# Stepwise editing of a nanobody against toxin YoeB

The target was toxin YoeB from Streptomyces coelicolor.

Target sequence: MRITFTSHGWEDYVHWAESDRKVTKRINRLIADIARDPFKGVGKPEPLKGDLSGYWSRRIDDTHRLVYKPTDDQLVIVQARYHY

Starting nanobody, numbered sequentially along the chain: EVQLVESGGGLVQPGGSLRLSCAASGFTVRNAVVGWFRQAPGQEREFVALIMPFDGSTDYSDSARGRFTISRDNAKNTVYLQMNSLKPEDTGVYFCAALVQSPRNPGVLYLYWGQGTQVTVSS

This is the structural model for those sequences.
Amino acid sequence: MRITFTSHGWEDYVHWAESDRKVTKRINRLIADIARDPFKGVGKPEPLKGDLSGYWSRRIDDTHRLVYKPTDDQLVIVQARYHY
Amino acid sequence: EVQLVESGGGLVQPGGSLRLSCAASGFTVRNAVVGWFRQAPGQEREFVALIMPFDGSTDYSDSARGRFTISRDNAKNTVYLQMNSLKPEDTGVYFCAALVQSPRNPGVLYLYWGQGTQVTVSS
């Protein structure tokens, strides 16, 4: 399965990879679970609305969200830091 | 072409031990996030353990912590799961998974799964 980060999503992912290994491990666990089932599983998956319609979120922690869009051929990650 | 081949599963009595192997080809395990997941019949696939690229820091599920150890042999391009003090609830198919960065596109990862190896803990 291909996982594509937008520029913003990649910036967030690299931020965690450089600063907090525990958060990075959590994000990697979430990515694997999204690949299994984009709509159910760990991190309270929620569909987003409005300008983010078609996107989903999962909780990294109380402050941070992983925001992603599942498509037929890839998973697009648009954000992995802060709230949307 | 990326491949992950699991081996080392089998039938073992409660309290026993097994060592699973995940032999990788098409990428270097030192450069990837590699992990183990398991799935019991009728259950969702659940996280067991992972090992981070380079420094090899690890993480475990609550059920695995203290009993299982993930490790990596960079020379053999292989990741292991040493499973001790096995219980009937550890029964399932164990899958190796890898998040592999694209060499040309830093913002692209590929998630690969192995075919799985069966572990059965029964008296």
């Amino acid at each position: 399965m291909r996982i594509t980060f937008t520029s913003h999503g990649w910036e967030d992912y690299v931020h965690w990879a450089e600063s907090d290994r525990k958060v990075t491990k959590r994000i990697n666990r979430l990515i694997a679970d999204i690949a299994r089932d984009p709509f159910k599983g760990v991190g309270k998956p929620e569909p987003l609305k409005g300008d983010l319609s078609g996107y989903w979120s999962r909780r990294i922690d109380d402050t941070h969200r992983l925001v992603y869009k599942p498509t037929d051929d890839q998973l697009v990650i648009v954000q992995a830091r802060y709230h949307y | 072409e990326v491949q992950l081949v699991e081996s080392g599963g089998g039938l073992v009595q409660p309290g026993g031990s097994l060592r699973l192997s995940c032999a990788a080809s098409g990428f270097t395990v030192r450069n990837a996030v590699v992990g183990w997941f398991r799935q019991a019949p009728g259950q969702e696939r659940e996280f067991v353990a992972l090992i981070m690229p380079f420094d090899g820091s690890t993480d475990y599920s609550d059920s695995a912590r203290g009993r299982f150890t993930i490790s990596r042999d960079n020379a053999k391009n292989t990741v292991y799961l040493q499973m001790n003090s096995l219980k009937p609830e550890d029964t399932g198919v164990y899958f190796c998974a890898a998040l592999v960065q694209s060499p040309r596109n830093p913002g692209v990862l590929y998630l690969y799964w192995g075919q799985g190896t069966q572990v059965t803990v029964s008296s």

All structures and effects on binding reported here were predicted by a model, not measured in the laboratory.

## Round 1

The binder received Thr58→Trp in CDR2 and Leu109→Trp in CDR3. Thr58's backbone had hydrogen-bonded to target Lys25, while Leu109 had paired backbones with target Ile3 and rested against Phe5. Per the model, the edits probably lowered affinity greatly. No reliable binding pose emerged, perhaps because one or both indole rings lacked room.

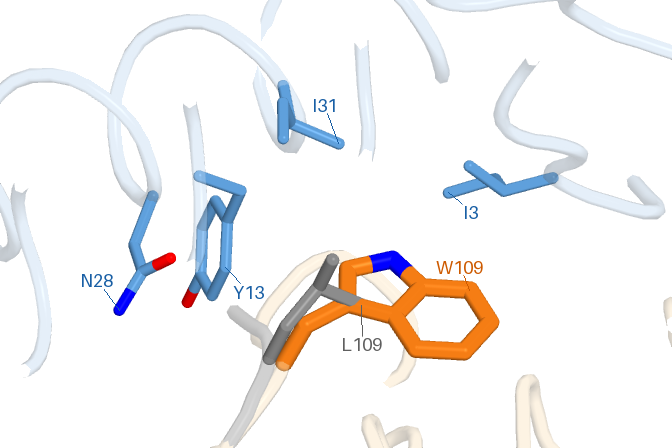
Leu109→Trp near target Ile3, Tyr13 and Ile31, with the old binder overlaid on the new pose (old side chain gray, new orange, target residues blue). In every panel, a dashed line is a polar contact in that particular model; some don't hold up in repeat predictions, and the text doesn't count them.

## Round 2

Val108→Asp and Tyr110→Asp replaced two CDR3 residues that lay against target Arg2. As a result, predicted affinity decreased sharply. The binder could not be placed with confidence, suggesting that charges opposite to the arginine's did not make up for the lost packing surface.

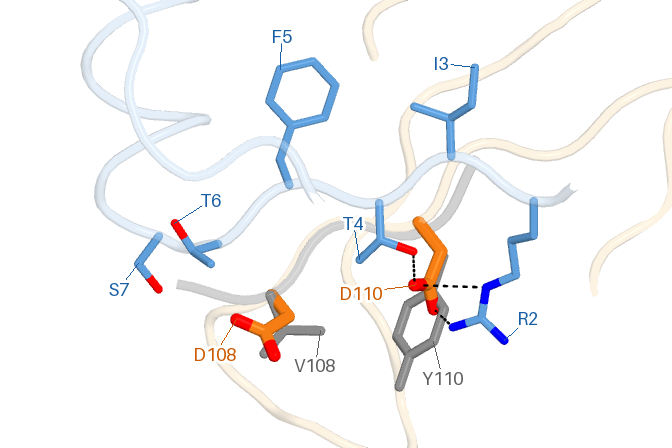
Val108→Asp and Tyr110→Asp beside target Arg2 through Ser7, with the old binder overlaid on the new pose.

## Round 3

Gly107→Tyr and Leu109→Phe altered CDR3 residues whose backbones paired with target Phe5 and Ile3, respectively. In this round, the edits rendered the modelled binder less sticky toward YoeB. The pose was too uncertain to show why, and the starting design remained the running best.

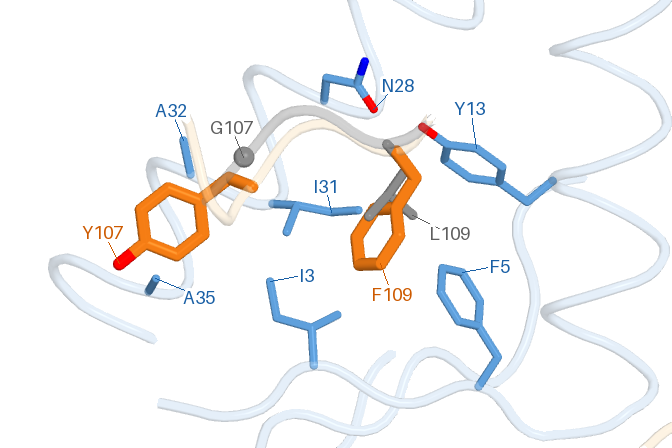
Gly107→Tyr and Leu109→Phe near target Ile3, Phe5 and Ile31, with the old binder overlaid on the new pose.

## Round 4

CDR3 received Gly107→Ala and Leu111→Phe, where the old residues had offered only backbone hydrogen bonds to target Phe5 and Met1. Once these were introduced, the predicted interaction strengthened greatly, and both were carried forward.

The backbone bonds survived, while Ala107 now touched target Trp10 and Phe111 covered Ala32 and Ala35 on a target helix. The methyl group and aromatic ring plausibly buried more nonpolar surface, although their contributions could not be separated.

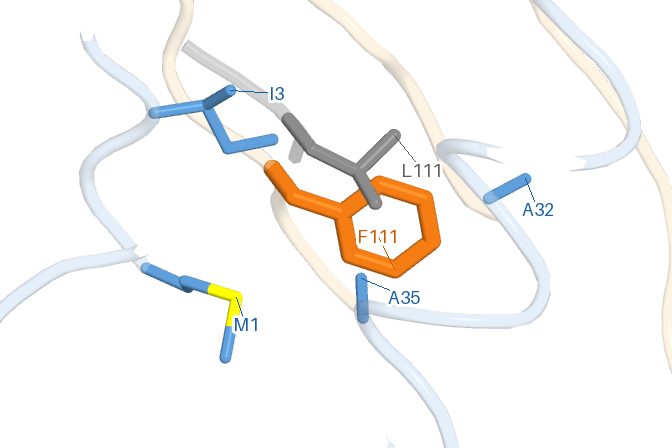
Leu111→Phe among target Met1, Ile3, Ala32 and Ala35.

## Round 5

Asp55→Asn changed the CDR2 residue salt-bridged to target Arg21, and Ala107→Met extended the side chain against target Trp10. According to the model, affinity probably fell far below that of the running best. Met107 added packing with target Phe5 and Thr6, but neutral Asn55 touched Arg21 without a salt bridge. The lost charge pair, the longer side chain at 107, or both may have been responsible.

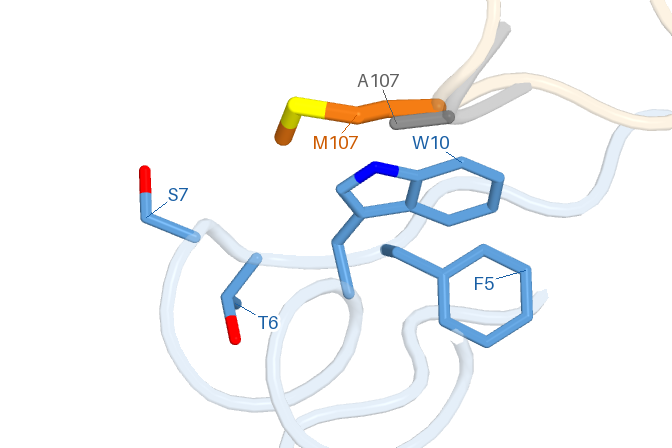
Ala107→Met beside target Phe5, Thr6 and Trp10.

## Round 6

Asp59→Lys was combined with Ala107→Trp. In CDR2, Asp59 had contacted target Lys25 and formed a salt bridge with Arg29; Ala107 had met target Trp10. Computed affinity decreased steeply as a result. No dependable pose was found, possibly reflecting repulsion between the new lysine and the basic helix, or crowding by the tryptophan.

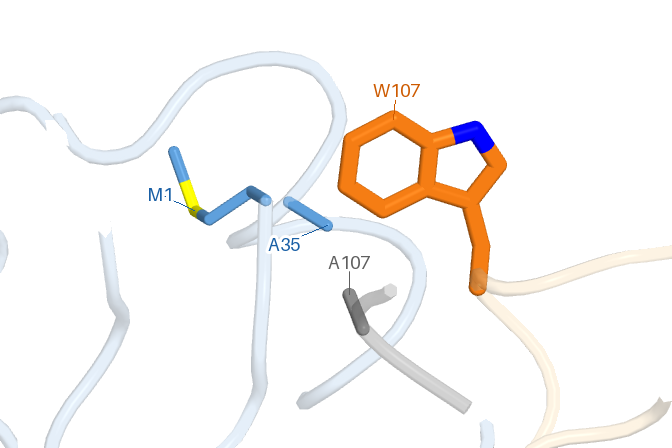
Ala107→Trp with target Met1 and Ala35, the old binder overlaid on the new pose.

## Round 7

Asp55→Trp and Ala107→Tyr put aromatic rings at the binder's contacts with target Arg21 and Trp10. In the prediction, they made the binder much less sticky. Its placement was uncertain, but tryptophan could not have retained the salt bridge to Arg21, which may have contributed.

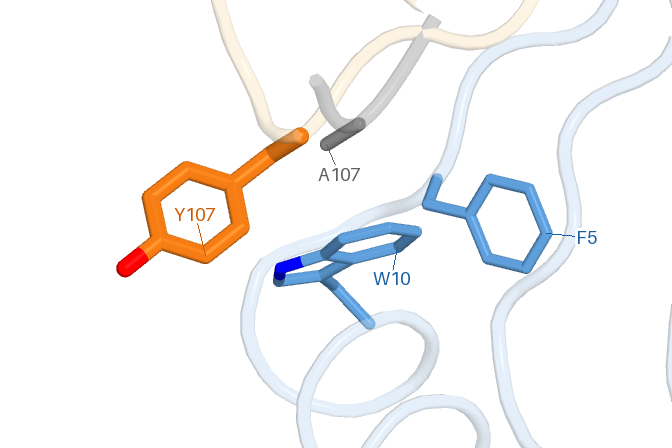
Ala107→Tyr with target Phe5 and Trp10.

## Round 8

Met52→Tyr replaced a CDR2 residue lying across target Thr24, Lys25 and Asn28, and Ala107→Lys replaced the methyl against target Trp10. With both introduced, the modelled interaction persisted about unaltered, and the running best was retained.

Tyr52 hydrogen-bonded to the backbone of target Lys25, and Lys107 kept the Trp10 contact while bonding to target Ser7. Losses elsewhere, including binder Asp55's salt bridge, may have offset these gains. A long side chain at 107 thus appeared tolerable in this pairing.

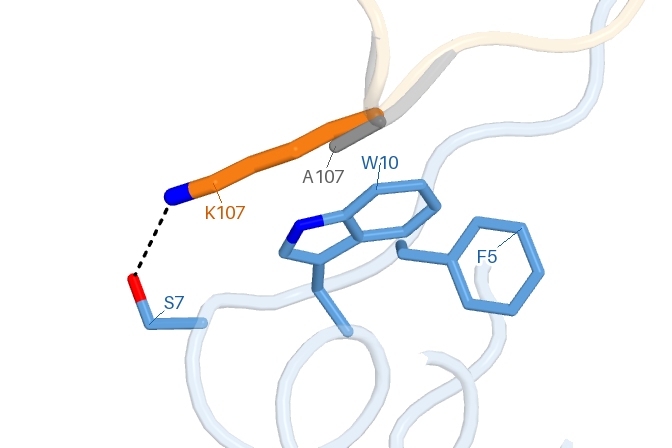
Ala107→Lys beside target Phe5, Ser7 and Trp10.

## Round 9

Ala107→Met and Val108→His altered CDR3 neighbours that touched target Trp10 and Arg2. The model indicated a probable large drop in affinity. Met107 again reached target Phe5 and Thr6, and His108 hydrogen-bonded to target Arg2 and touched Thr4, while binder Phe37 left target Ala32. These contacts did not readily explain so large a loss.

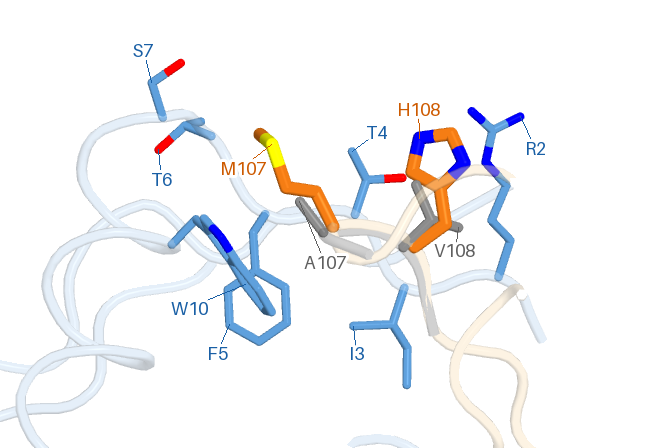
Ala107→Met and Val108→His along target Arg2 through Ser7 and Trp10.

## Round 10

Ala107→Tyr and Tyr110→Asp changed the binder side chains resting on target Trp10 and Arg2. As a result, expected affinity decreased. Tyr107 kept the Trp10 contact and Asp110 formed a salt bridge with Arg2, but binder Arg65 came close to the like-charged target Arg29. The salt bridge may have been a poor exchange for an aromatic ring against the arginine.

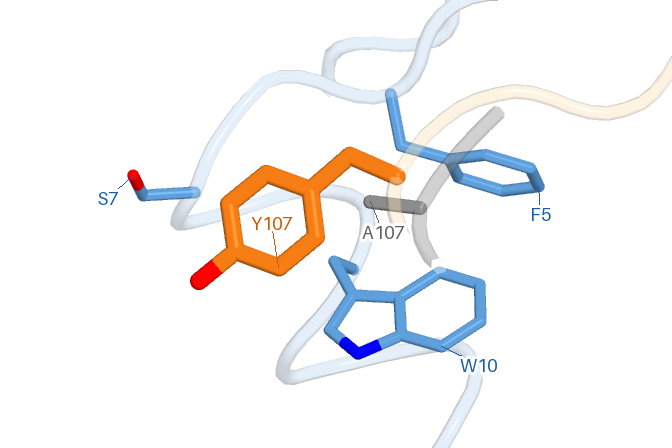
Ala107→Tyr near target Phe5, Ser7 and Trp10.

## Round 11

The binder received Ala107→Arg, at the contact with target Trp10, and Phe111→Leu, at the contact with target Ala32 and Ala35. These edits rendered it far less sticky in the model. Arg107 gained a hydrogen bond to target Ser7, but Leu111 no longer reached Ala32, and binder Glu44 lost its salt bridge to target Arg36. A looser hold on that helix was a plausible cause.

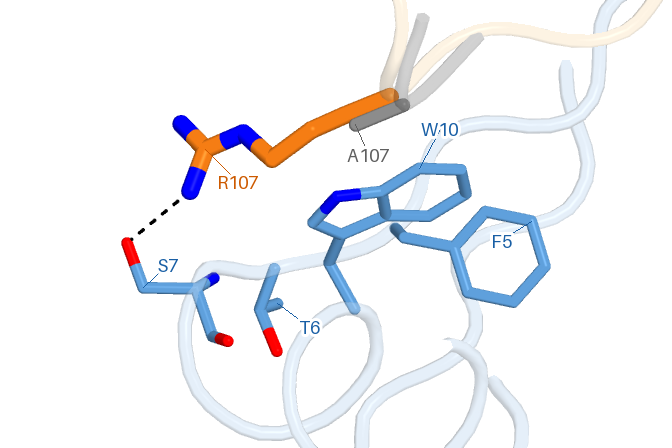
Ala107→Arg beside target Phe5, Ser7 and Trp10.

## Round 12

Val34→Thr in CDR1 and Pro53→Ala in CDR2 replaced residues that had no consistent contact with YoeB. Once they were introduced, the predicted interaction strengthened, and both joined the running best. Neither new residue engaged the target steadily, and binder Met52 lost touch with target Thr24. The contacts did not explain the gain; an indirect effect on loop shape was possible.

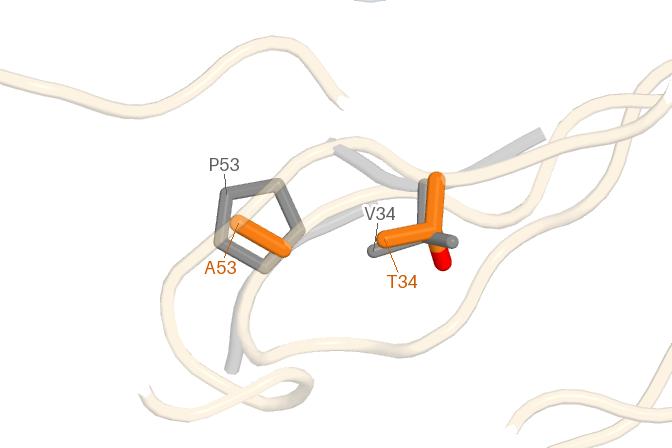
Val34→Thr and Pro53→Ala, with no target residue near enough to draw.

## Round 13

CDR2 received Leu50→Met and Met52→Trp. Leu50 had leaned on target Arg29, and Met52 on target Lys25 and Asn28. Per the model, the pair probably lowered affinity substantially.

Trp52 spanned all three target residues, whereas Met50 only grazed target Ala32. Binder Val33, Phe37 and Thr58 each lost a contact with the same helix, suggesting that the edits disturbed how it sat against the nanobody.

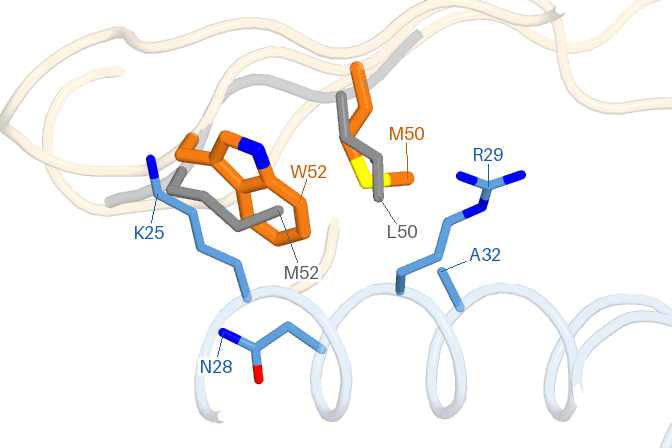
Leu50→Met and Met52→Trp facing target Lys25, Asn28, Arg29 and Ala32.

## Round 14

Ala107→Gly and Phe111→Leu restored the binder's starting residues where it touched target Trp10, Ala32 and Ala35. Computed affinity consequently decreased by a wide margin. Both backbone pairings persisted, but Gly107 did not reach Trp10 and Leu111 missed Ala35, supporting the inference that side-chain packing underlay the gain in round 4.

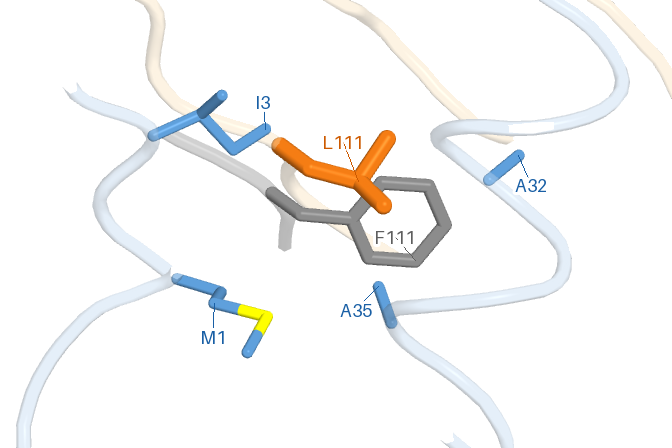
Phe111→Leu among target Met1, Ile3, Ala32 and Ala35.

## Round 15

Ala107→Tyr and Tyr110→Asp were applied to the updated running best, in which Ala107 touched target Trp10 and Tyr110 both lay against and hydrogen-bonded to target Arg2. The edits left the modelled binder less sticky. Asp110 again formed a salt bridge with Arg2, while binder Pro106 lost its contact with Trp10. The added ring at 107 or the missing ring at 110 could have been responsible.

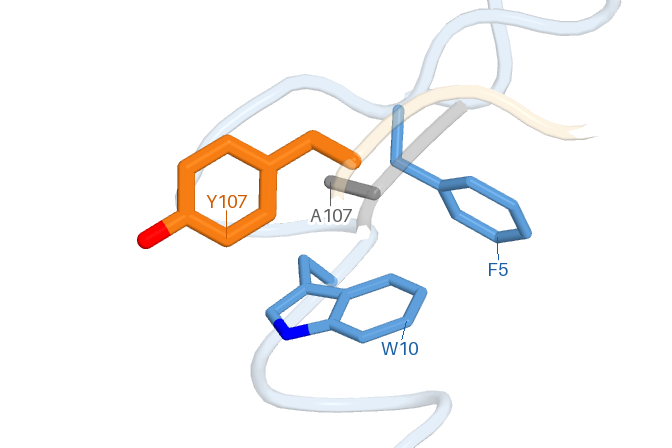
Ala107→Tyr beside target Phe5 and Trp10.

## Round 16

Met52→Gln changed the CDR2 residue against target Lys25 and Asn28, and Leu99→Ile the CDR3 residue against target Ile31. With both in place, the predicted interaction strengthened slightly, and they were carried forward.

Gln52 stayed on Lys25 and hydrogen-bonded to Asn28, while Ile99 touched target Ala32 as well as Ile31. An amide may have suited the polar stretch of the helix, and isoleucine's branching the nonpolar stretch, but neither edit was tested alone.

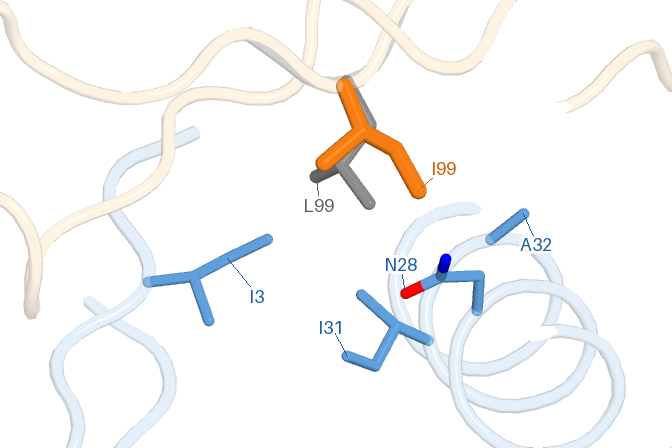
Leu99→Ile near target Ile3, Asn28, Ile31 and Ala32.

## Round 17

Asp55→Tyr replaced the binder's salt-bridge partner for target Arg21, and Pro106→Val a CDR3 residue against target Trp10. After these edits, predicted affinity roughly held, and neither was kept. Tyr55 lay against Arg21 and Val106 maintained the Trp10 contact. Aromatic packing on the arginine may have compensated for the salt bridge.

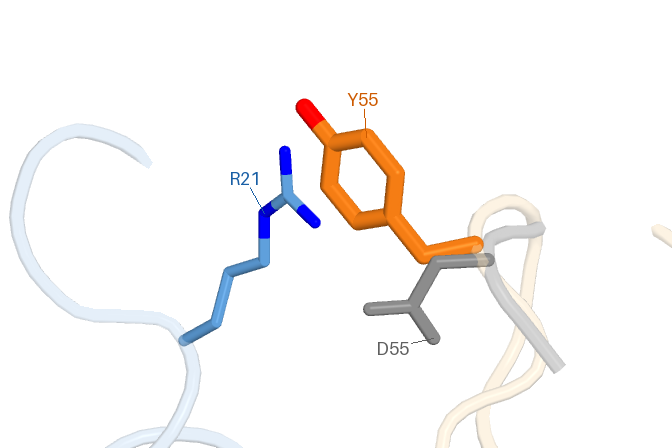
Asp55→Tyr beside target Arg21.

## Round 18

Ala107→Gly and Phe111→Leu were applied to the running best from round 16, again at the contacts with target Trp10, Ala32 and Ala35. In the model, they rendered the binder far less sticky. Gly107 lost Trp10 and Leu111 lost Ala32. New polar contacts from CDR2 to target Lys25 apparently could not offset the reduced packing.

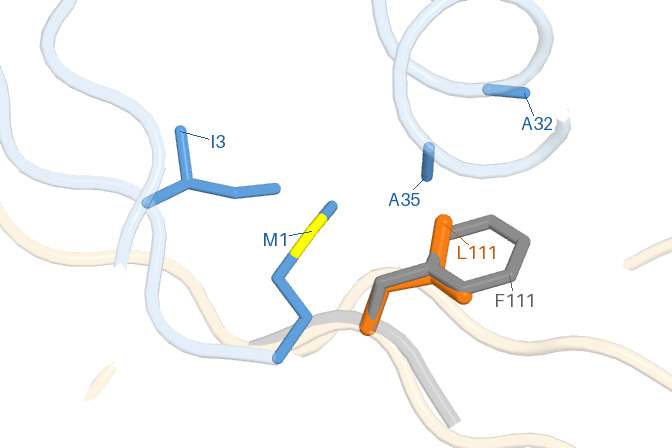
Phe111→Leu with target Met1, Ile3, Ala32 and Ala35.

## Round 19

Val108→Trp and Tyr110→Glu replaced the CDR3 side chains against target Arg2, to which the tyrosine had also hydrogen-bonded. Once they were introduced, the computed interaction weakened greatly. No trustworthy pose remained, so disruption of the fit around Arg2 was only a tentative explanation.

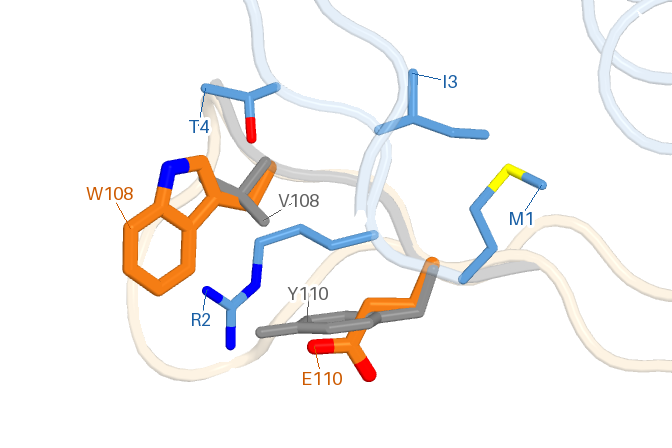
Val108→Trp and Tyr110→Glu near target Met1 through Thr4.

## The best design and what the predictions favored

The best design overall came from round 16 and was predicted to bind far better than the start, with a confidently modelled interface. It carried Val34→Thr, Met52→Gln, Pro53→Ala, Leu99→Ile, Gly107→Ala and Leu111→Phe.

Final sequence: EVQLVESGGGLVQPGGSLRLSCAASGFTVRNAVTGWFRQAPGQEREFVALIQAFDGSTDYSDSARGRFTISRDNAKNTVYLQMNSLKPEDTGVYFCAAIVQSPRNPAVLYFYWGQGTQVTVSS

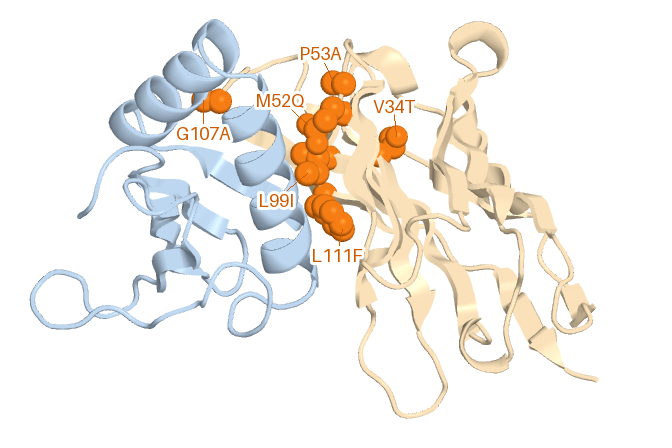
The whole final complex, with the target pale blue, the binder pale orange and side chains that differ from the start as orange spheres.

The predictions favored a CDR3 that paired its backbone at 107, 109 and 111 with the target strand at Phe5, Ile3 and Met1, supported by nonpolar packing. The largest gain came jointly from Ala107 against target Trp10 and Phe111 against target Ala32 and Ala35. The preferred binder also retained Leu109, with Val108 and aromatic Tyr110 against target Arg2.

Along the target helix, the model slightly preferred the binder combination of polar Gln52 and branched Ile99. Acidic binder residues Glu44, Asp55 and Asp59 faced the target's arginines and lysines, although tyrosine at 55 was tolerated alongside Val106.

The predictions disfavored binders with an acid at 110, an aromatic at 109, a replacement for Val108, leucine at 111, tryptophan at 58, lysine at 59, or Met50 with Trp52. Designs with residues larger than alanine at 107 also fared worse, except for Lys107 with Tyr52. Because every edit was made with a partner, these preferences applied most securely to the combinations tested.